Interviewer: What surface does the binder cover?

Designer: Mainly an exposed beta strand and neighbouring loops on a cupredoxin family copper-binding protein from the Terrabacteria group. The binder is a nanobody. All structures and outcomes here are computed predictions, untested by experiment.

Interviewer: The target sequence is: MTSCATAAAAPPAPTPVSPTQLATVAPAKPARTAPSPVGSGPQIGIENFNFVPAEITVPVGTTVTWTNHDDVPHTSTSSDQVWDSKTLDPDGSYSFTFDKPGTYSYFCAVHPFMTARVVVQ

The starting nanobody is: QVQLQESGGGLVQAGGSLRLSCAASGGLSGLLGLAWFRQAPGKAREFAAGIDTLRDTTDYEDSVKGRFTISRDNAKNTMYLQMNSLKPEDTAVYYCAAARGLPSDSLRREDNYDYWGKGTQVTVSS

The predicted pose of the binder on its target:
Amino acid sequence: MTSCATAAAAPPAPTPVSPTQLATVAPAKPARTAPSPVGSGPQIGIENFNFVPAEITVPVGTTVTWTNHDDVPHTSTSSDQVWDSKTLDPDGSYSFTFDKPGTYSYFCAVHPFMTARVVVQ
Amino acid sequence: QVQLQESGGGLVQAGGSLRLSCAASGGLSGLLGLAWFRQAPGKAREFAAGIDTLRDTTDYEDSVKGRFTISRDNAKNTMYLQMNSLKPEDTAVYYCAAARGLPSDSLRREDNYDYWGKGTQVTVSS
């Protein structure tokens, strides 16, 4: 049997990640063209029973997209019931817009050891 | 928390038109998917029309395409389904539904939707 649940514990959060393109609060307002309406914000991959990256920091108003790169189903499920992707089959994706600041812990409901968070500021 | 309430259903002759309304208490803000589902007698509930509010696109089940138009009015926190050229096969209970987040590949799955109205009956007579 190949479906081993050996990745029960999330790896420790890395040191401050490389600056994500949306991690800083940018006051710049040189808006010429409206932002793209499609999820142009940060991407979180689900791979090898992990959320990658396991923590991101994004500005208020950011749409975050999860994509399942594993060959088994996963979910992105907020611990505080702010969102629930439901089942994401392989290659499935789910988007959610964060409109309030806060720290949002989440997990995979199929594999609860898979945990991560989104920091919105 | 959003509560959804449908109105505008009724009895109409084939070839006629109806406009369904779905009022959203708590508002439409922050909802990425808005949809109408319908359940004909003796059948499973199925997708009819939807709006992806992130991409500002719409999707329609093939049998209603060109006859039904989904729209919304954010100021009134209401979405609409304009149904033209109605056929007896359109007879169903129509449900509005809303989702806080959205898969990028389909509006159509019922399990995307967190909020549901109680339904409104549409009956199309020959």

Numbering each chain sequentially, without an antibody scheme, how do they meet?

Designer: In the binder's CDR3 loop, Leu102 and Ser104 pair backbone to backbone with target Ser95 and Ser93. Binder Pro103 rests on target Tyr94, and binder Leu32 and Arg100 both meet target Phe96.

Interviewer: Binder Leu54, in CDR2, lies against target Thr63. Does changing leucine 54 to glutamine enhance binding?

Designer: Yes, predicted binding improves, and this becomes the working design. Gln54 touches target Val38 and hydrogen-bonds to Ser95. An amide probably suits this hydroxyl-bearing surface, where leucine offers no hydrogen bond.

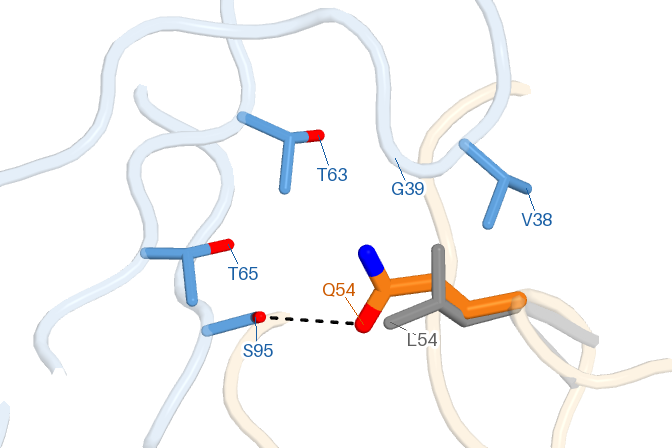
Leucine 54 to glutamine, with the old side chain gray, the new one orange, and target residues including Val38, Thr63 and Ser95 blue. Each close-up shows one of several predicted models, with close polar atoms joined by dashes; the discussion ignores those that don't recur across predictions.

Interviewer: Binder Leu31, in CDR1, has no lasting target contact. Does leucine 31 to phenylalanine compromise recognition?

Designer: No, predicted recognition is about the same, and the working design keeps leucine. The ring finds no steady partner either, which may explain the indifference.

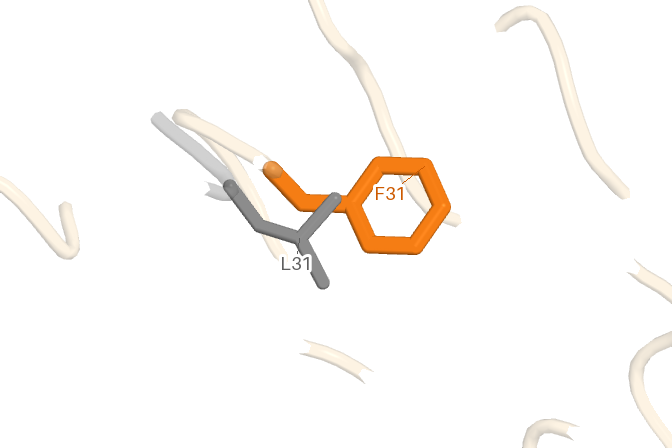
Leucine 31 to phenylalanine, with no target residue near enough to draw.

Interviewer: Binder Asp111, in CDR3, grazes target Lys86. If aspartate 111 to tyrosine were the only difference, would binding stay the same?

Designer: No, it is predicted to decrease, so aspartate stays. The variant has no reliable placement on the target. A small, negative side chain may suit the lysine's surroundings better than a ring.

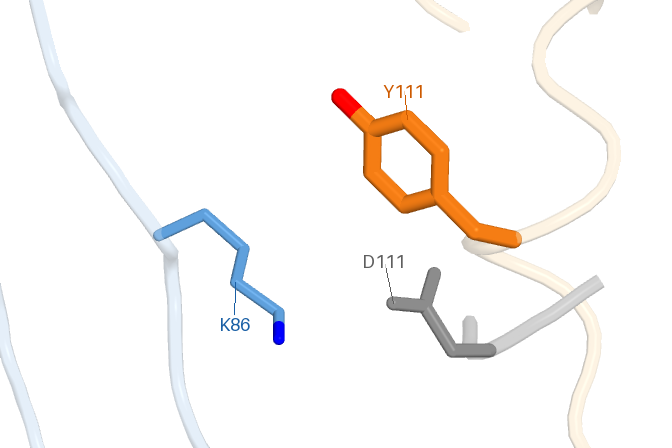
Aspartate 111 to tyrosine, beside target Lys86.

Interviewer: Binder Gly30 and Arg100 both hydrogen-bond through their backbones to target Thr97. The arginine also lies against target Phe96 and forms a salt bridge with Asp99. Does glycine 30 to serine, with arginine 100 to phenylalanine, enhance binding?

Designer: No, predicted binding falls sharply, and neither is kept. No dependable complex emerges. Losing the salt bridge is a plausible cause, but this round cannot separate the replacements.

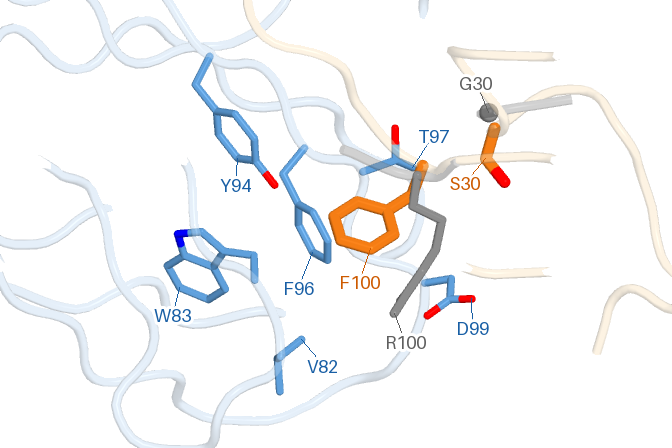
Glycine 30 to serine and arginine 100 to phenylalanine, overlaid on the earlier complex near target Phe96, Thr97 and Asp99.

Interviewer: Binder Leu102 pairs with the backbone of target Ser95, while Arg109, also in CDR3, has no steady contact. Do leucine 102 to arginine and arginine 109 to threonine compromise recognition?

Designer: Yes, severely in the prediction, so both are dropped. With the placement uncertain, I can only suggest that a charge fits poorly beside the paired strands, or that Arg109 supports its own loop.

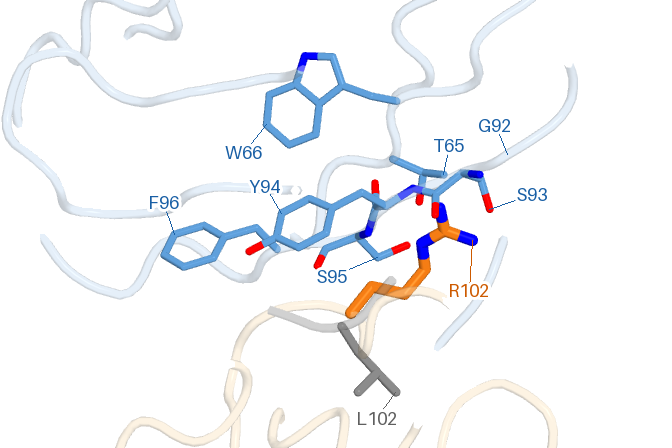
Leucine 102 to arginine, overlaid on the earlier complex near target Tyr94, Ser95 and Phe96.

Interviewer: Binder Arg100 engages target Phe96, Thr97 and Asp99, whereas CDR3's Tyr115 has no regular partner. With arginine 100 to glycine and tyrosine 115 to phenylalanine, would binding stay the same?

Designer: No, it is expected to drop greatly, and the working design stands. There is no trustworthy arrangement to inspect. Glycine removes both charge and packing surface, a likely cost, though the other replacement may contribute.

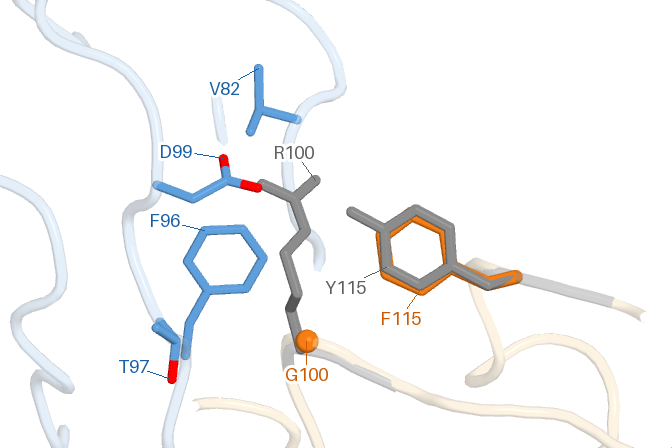
Arginine 100 to glycine and tyrosine 115 to phenylalanine, overlaid on the earlier complex with target Phe96, Thr97 and Asp99.

Interviewer: Binder Ser104 bonds to the backbone of target Ser93 through both backbone and side chain, while binder Ser106 makes no stable contact. Do serine 104 to glutamine and serine 106 to glycine enhance binding?

Designer: Yes, modelled binding improves, and both enter the working design. Gln104 keeps the backbone pairing and also hydrogen-bonds to target Ser93. Gly106 gains no contact but might let CDR3 turn more easily. Either could be responsible.

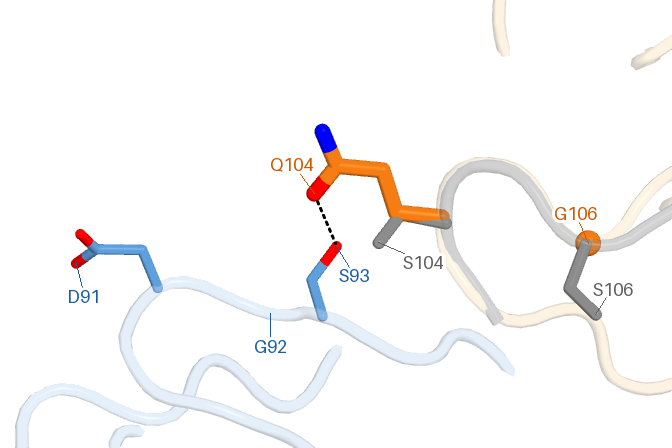
Serine 104 to glutamine and serine 106 to glycine, with target Asp91, Gly92 and Ser93.

Interviewer: Binder Leu32, in CDR1, covers target Thr63, Ser95 and Phe96, and binder Leu102 pairs with that serine. Do leucine 32 to threonine and leucine 102 to isoleucine compromise recognition?

Designer: Yes, predicted recognition suffers, so both leucines stay. Ile102 preserves the pairing, but Thr32 reaches only Ser95. Binder Gln54 trades its hydrogen bond for contact with target Thr63, while binder Arg55 and Gln104 gain contacts with target Ser93. Those gains may not offset the lost nonpolar cover.

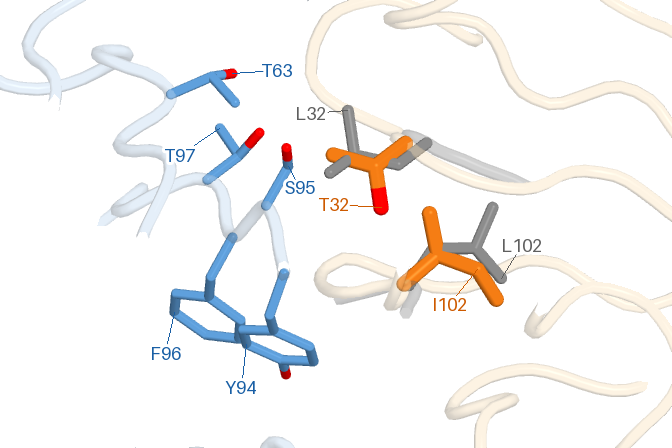
Leucine 32 to threonine and leucine 102 to isoleucine, with target Thr63, Ser95 and Phe96.

Interviewer: Binder Pro103 rests on target Tyr94. If proline 103 to tryptophan were the only difference, would binding stay the same?

Designer: No, computed binding falls steeply, and tryptophan is set aside. It touches target Ser85, Lys86 and Tyr94 and hydrogen-bonds to the Ser85 backbone, but the binder shifts. Accommodating that bulk probably disturbs the wider fit.

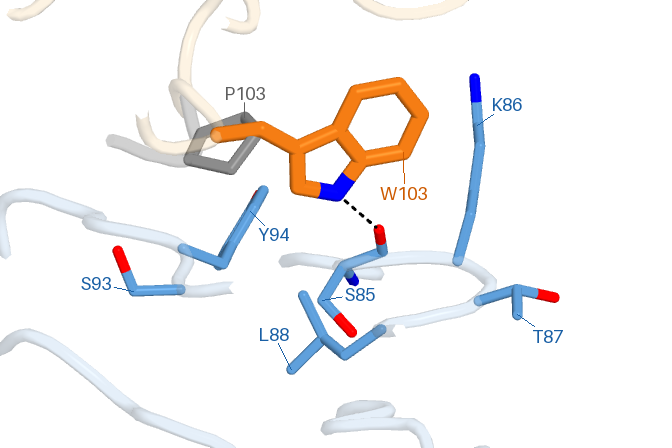
Proline 103 to tryptophan, with target Ser85, Lys86 and Tyr94.

Interviewer: Binder Gln54 and the Leu102 backbone both hydrogen-bond to target Ser95. Do glutamine 54 to serine and leucine 102 to aspartate enhance binding?

Designer: No, predicted binding is far weaker, and neither carries forward. The binder's position is unresolved. Serine may be too short to reach, and aspartate generally favors strands less than leucine does.

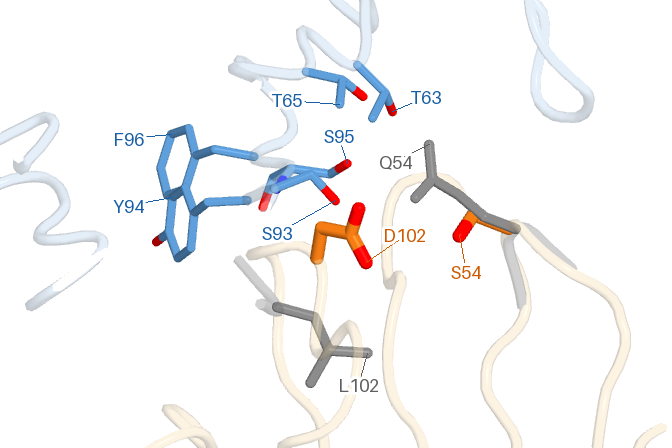
Glutamine 54 to serine and leucine 102 to aspartate, overlaid on the earlier complex near target Thr63 and Ser95.

Interviewer: Binder Arg100 bridges to target Asp99, and binder Leu102 pairs with target Ser95. Do arginine 100 to lysine and leucine 102 to tyrosine compromise recognition?

Designer: Yes, modelled recognition worsens, so the working design is unchanged. The binder sits differently, with Tyr102 against target Asn48, Phe49 and Phe113, and Lys100 lacking a steady partner. Positive charge alone may be insufficient, or the ring may favor another patch.

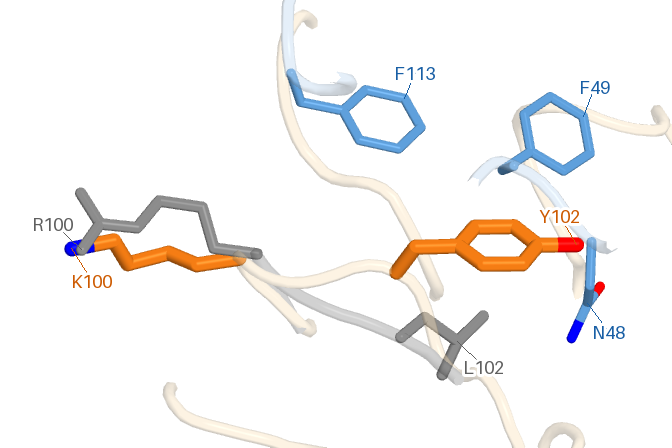
Arginine 100 to lysine and leucine 102 to tyrosine, with target Asn48, Phe49 and Phe113.

Interviewer: Again binder Leu102 pairs with target Ser95, and binder Asp111 brushes target Lys86. With leucine 102 to valine and aspartate 111 to tyrosine, would binding stay the same?

Designer: No, a large decrease is predicted, and both are discarded. No convincing placement appears. That tyrosine already hurt alone, and valine may add to the damage.

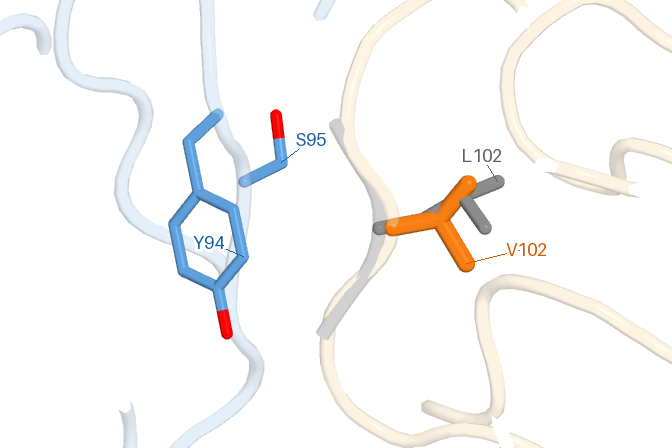
Leucine 102 to valine, with target Tyr94 and Ser95.

Interviewer: Binder Arg55, in CDR2, has no persistent contact, and CDR3's Gly101 skims target Tyr94, Ser95 and Phe96. Do arginine 55 to asparagine and glycine 101 to leucine enhance binding?

Designer: No, expected binding drops heavily, so neither stays. The variant cannot be placed reliably. Glycine lies so near the target strand that a leucine may have no room, although its effect is not isolated.

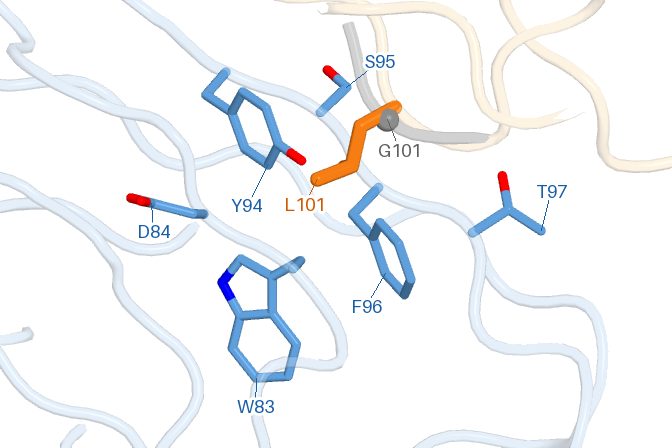
Glycine 101 to leucine, overlaid on the earlier complex near target Tyr94, Ser95 and Phe96.

Interviewer: Binder Gly30 bonds through its backbone to target Thr97, and binder Arg55 remains unengaged. Do glycine 30 to asparagine and arginine 55 to glycine compromise recognition?

Designer: Yes, predicted recognition declines, and both are left behind. The binder shifts, with Asn30 against target Thr97 and Asp99 but without the backbone bond. That loss may matter, as might a looser CDR2.

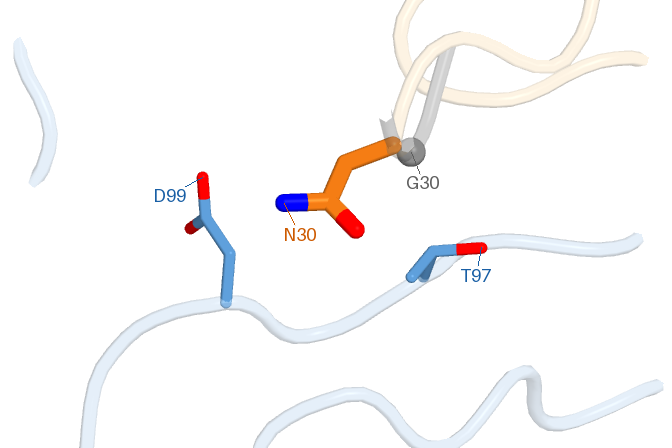
Glycine 30 to asparagine, with target Thr97 and Asp99.

Interviewer: Binder Pro103 contacts target Tyr94, and binder Gln104 hydrogen-bonds to target Ser93. With proline 103 to alanine and glutamine 104 to serine, would binding stay the same?

Designer: No, it is predicted to increase greatly, and both join the working design. Ala103 only brushes target Ser85, Ser93 and Tyr94. Ser104 keeps the pairing, nestles against Ser93 and bonds its hydroxyl to that residue's backbone. Removing proline's ring may ease strand pairing, but the credit belongs to the pair.

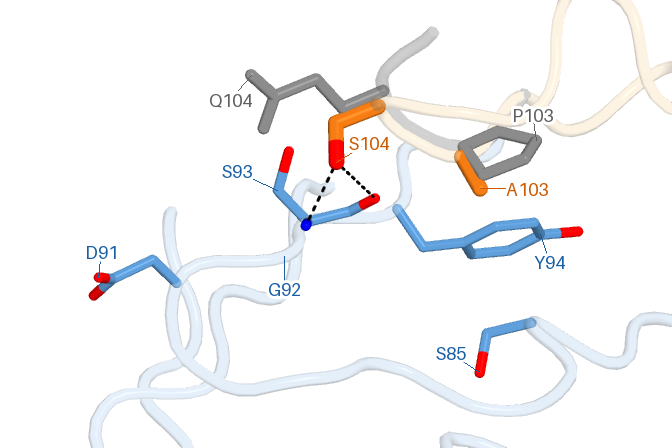
Proline 103 to alanine and glutamine 104 to serine, with target Ser85, Ser93 and Tyr94.

Interviewer: Which design is best overall?

Designer: This one, with a confidently modelled interface and far better predicted binding than the start. It carries leucine 54 to glutamine, proline 103 to alanine and serine 106 to glycine, with Ser104 restored.

Its sequence is: QVQLQESGGGLVQAGGSLRLSCAASGGLSGLLGLAWFRQAPGKAREFAAGIDTQRDTTDYEDSVKGRFTISRDNAKNTMYLQMNSLKPEDTAVYYCAAARGLASDGLRREDNYDYWGKGTQVTVSS

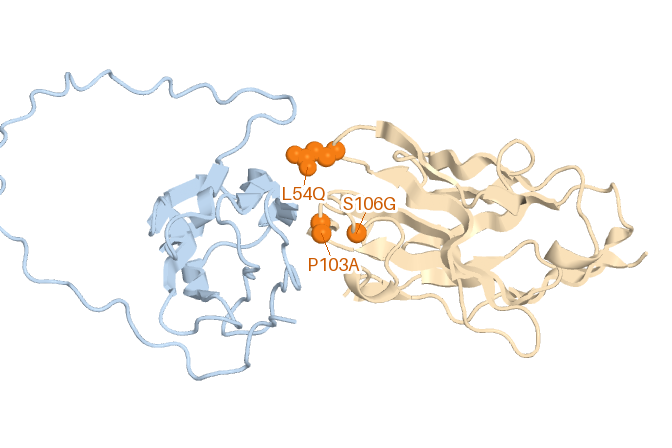
The final complex, with the target pale blue, the binder pale orange and side chains that differ from the start as orange spheres.

Interviewer: What does this target want from a binder?

Designer: The predictions favor a CDR3 that pairs with the target's strand, through binder Leu102 and Ser104 opposite target Ser95 and Ser93. Around that, they favor binder Leu32 for nonpolar cover of target Phe96, an amide at 54 for target Ser95, arginine at 100 for target Asp99, and aspartate at 111 near target Lys86. Small residues appear to suit binder positions 30, 101, 103 and 106.

They disfavor tryptophan at 103 and tyrosine at 111. Every variant replacing binder Arg100 or Leu102 also fares worse, though always with a second replacement present. Above all, they argue against bulk that gains contacts while displacing the binder.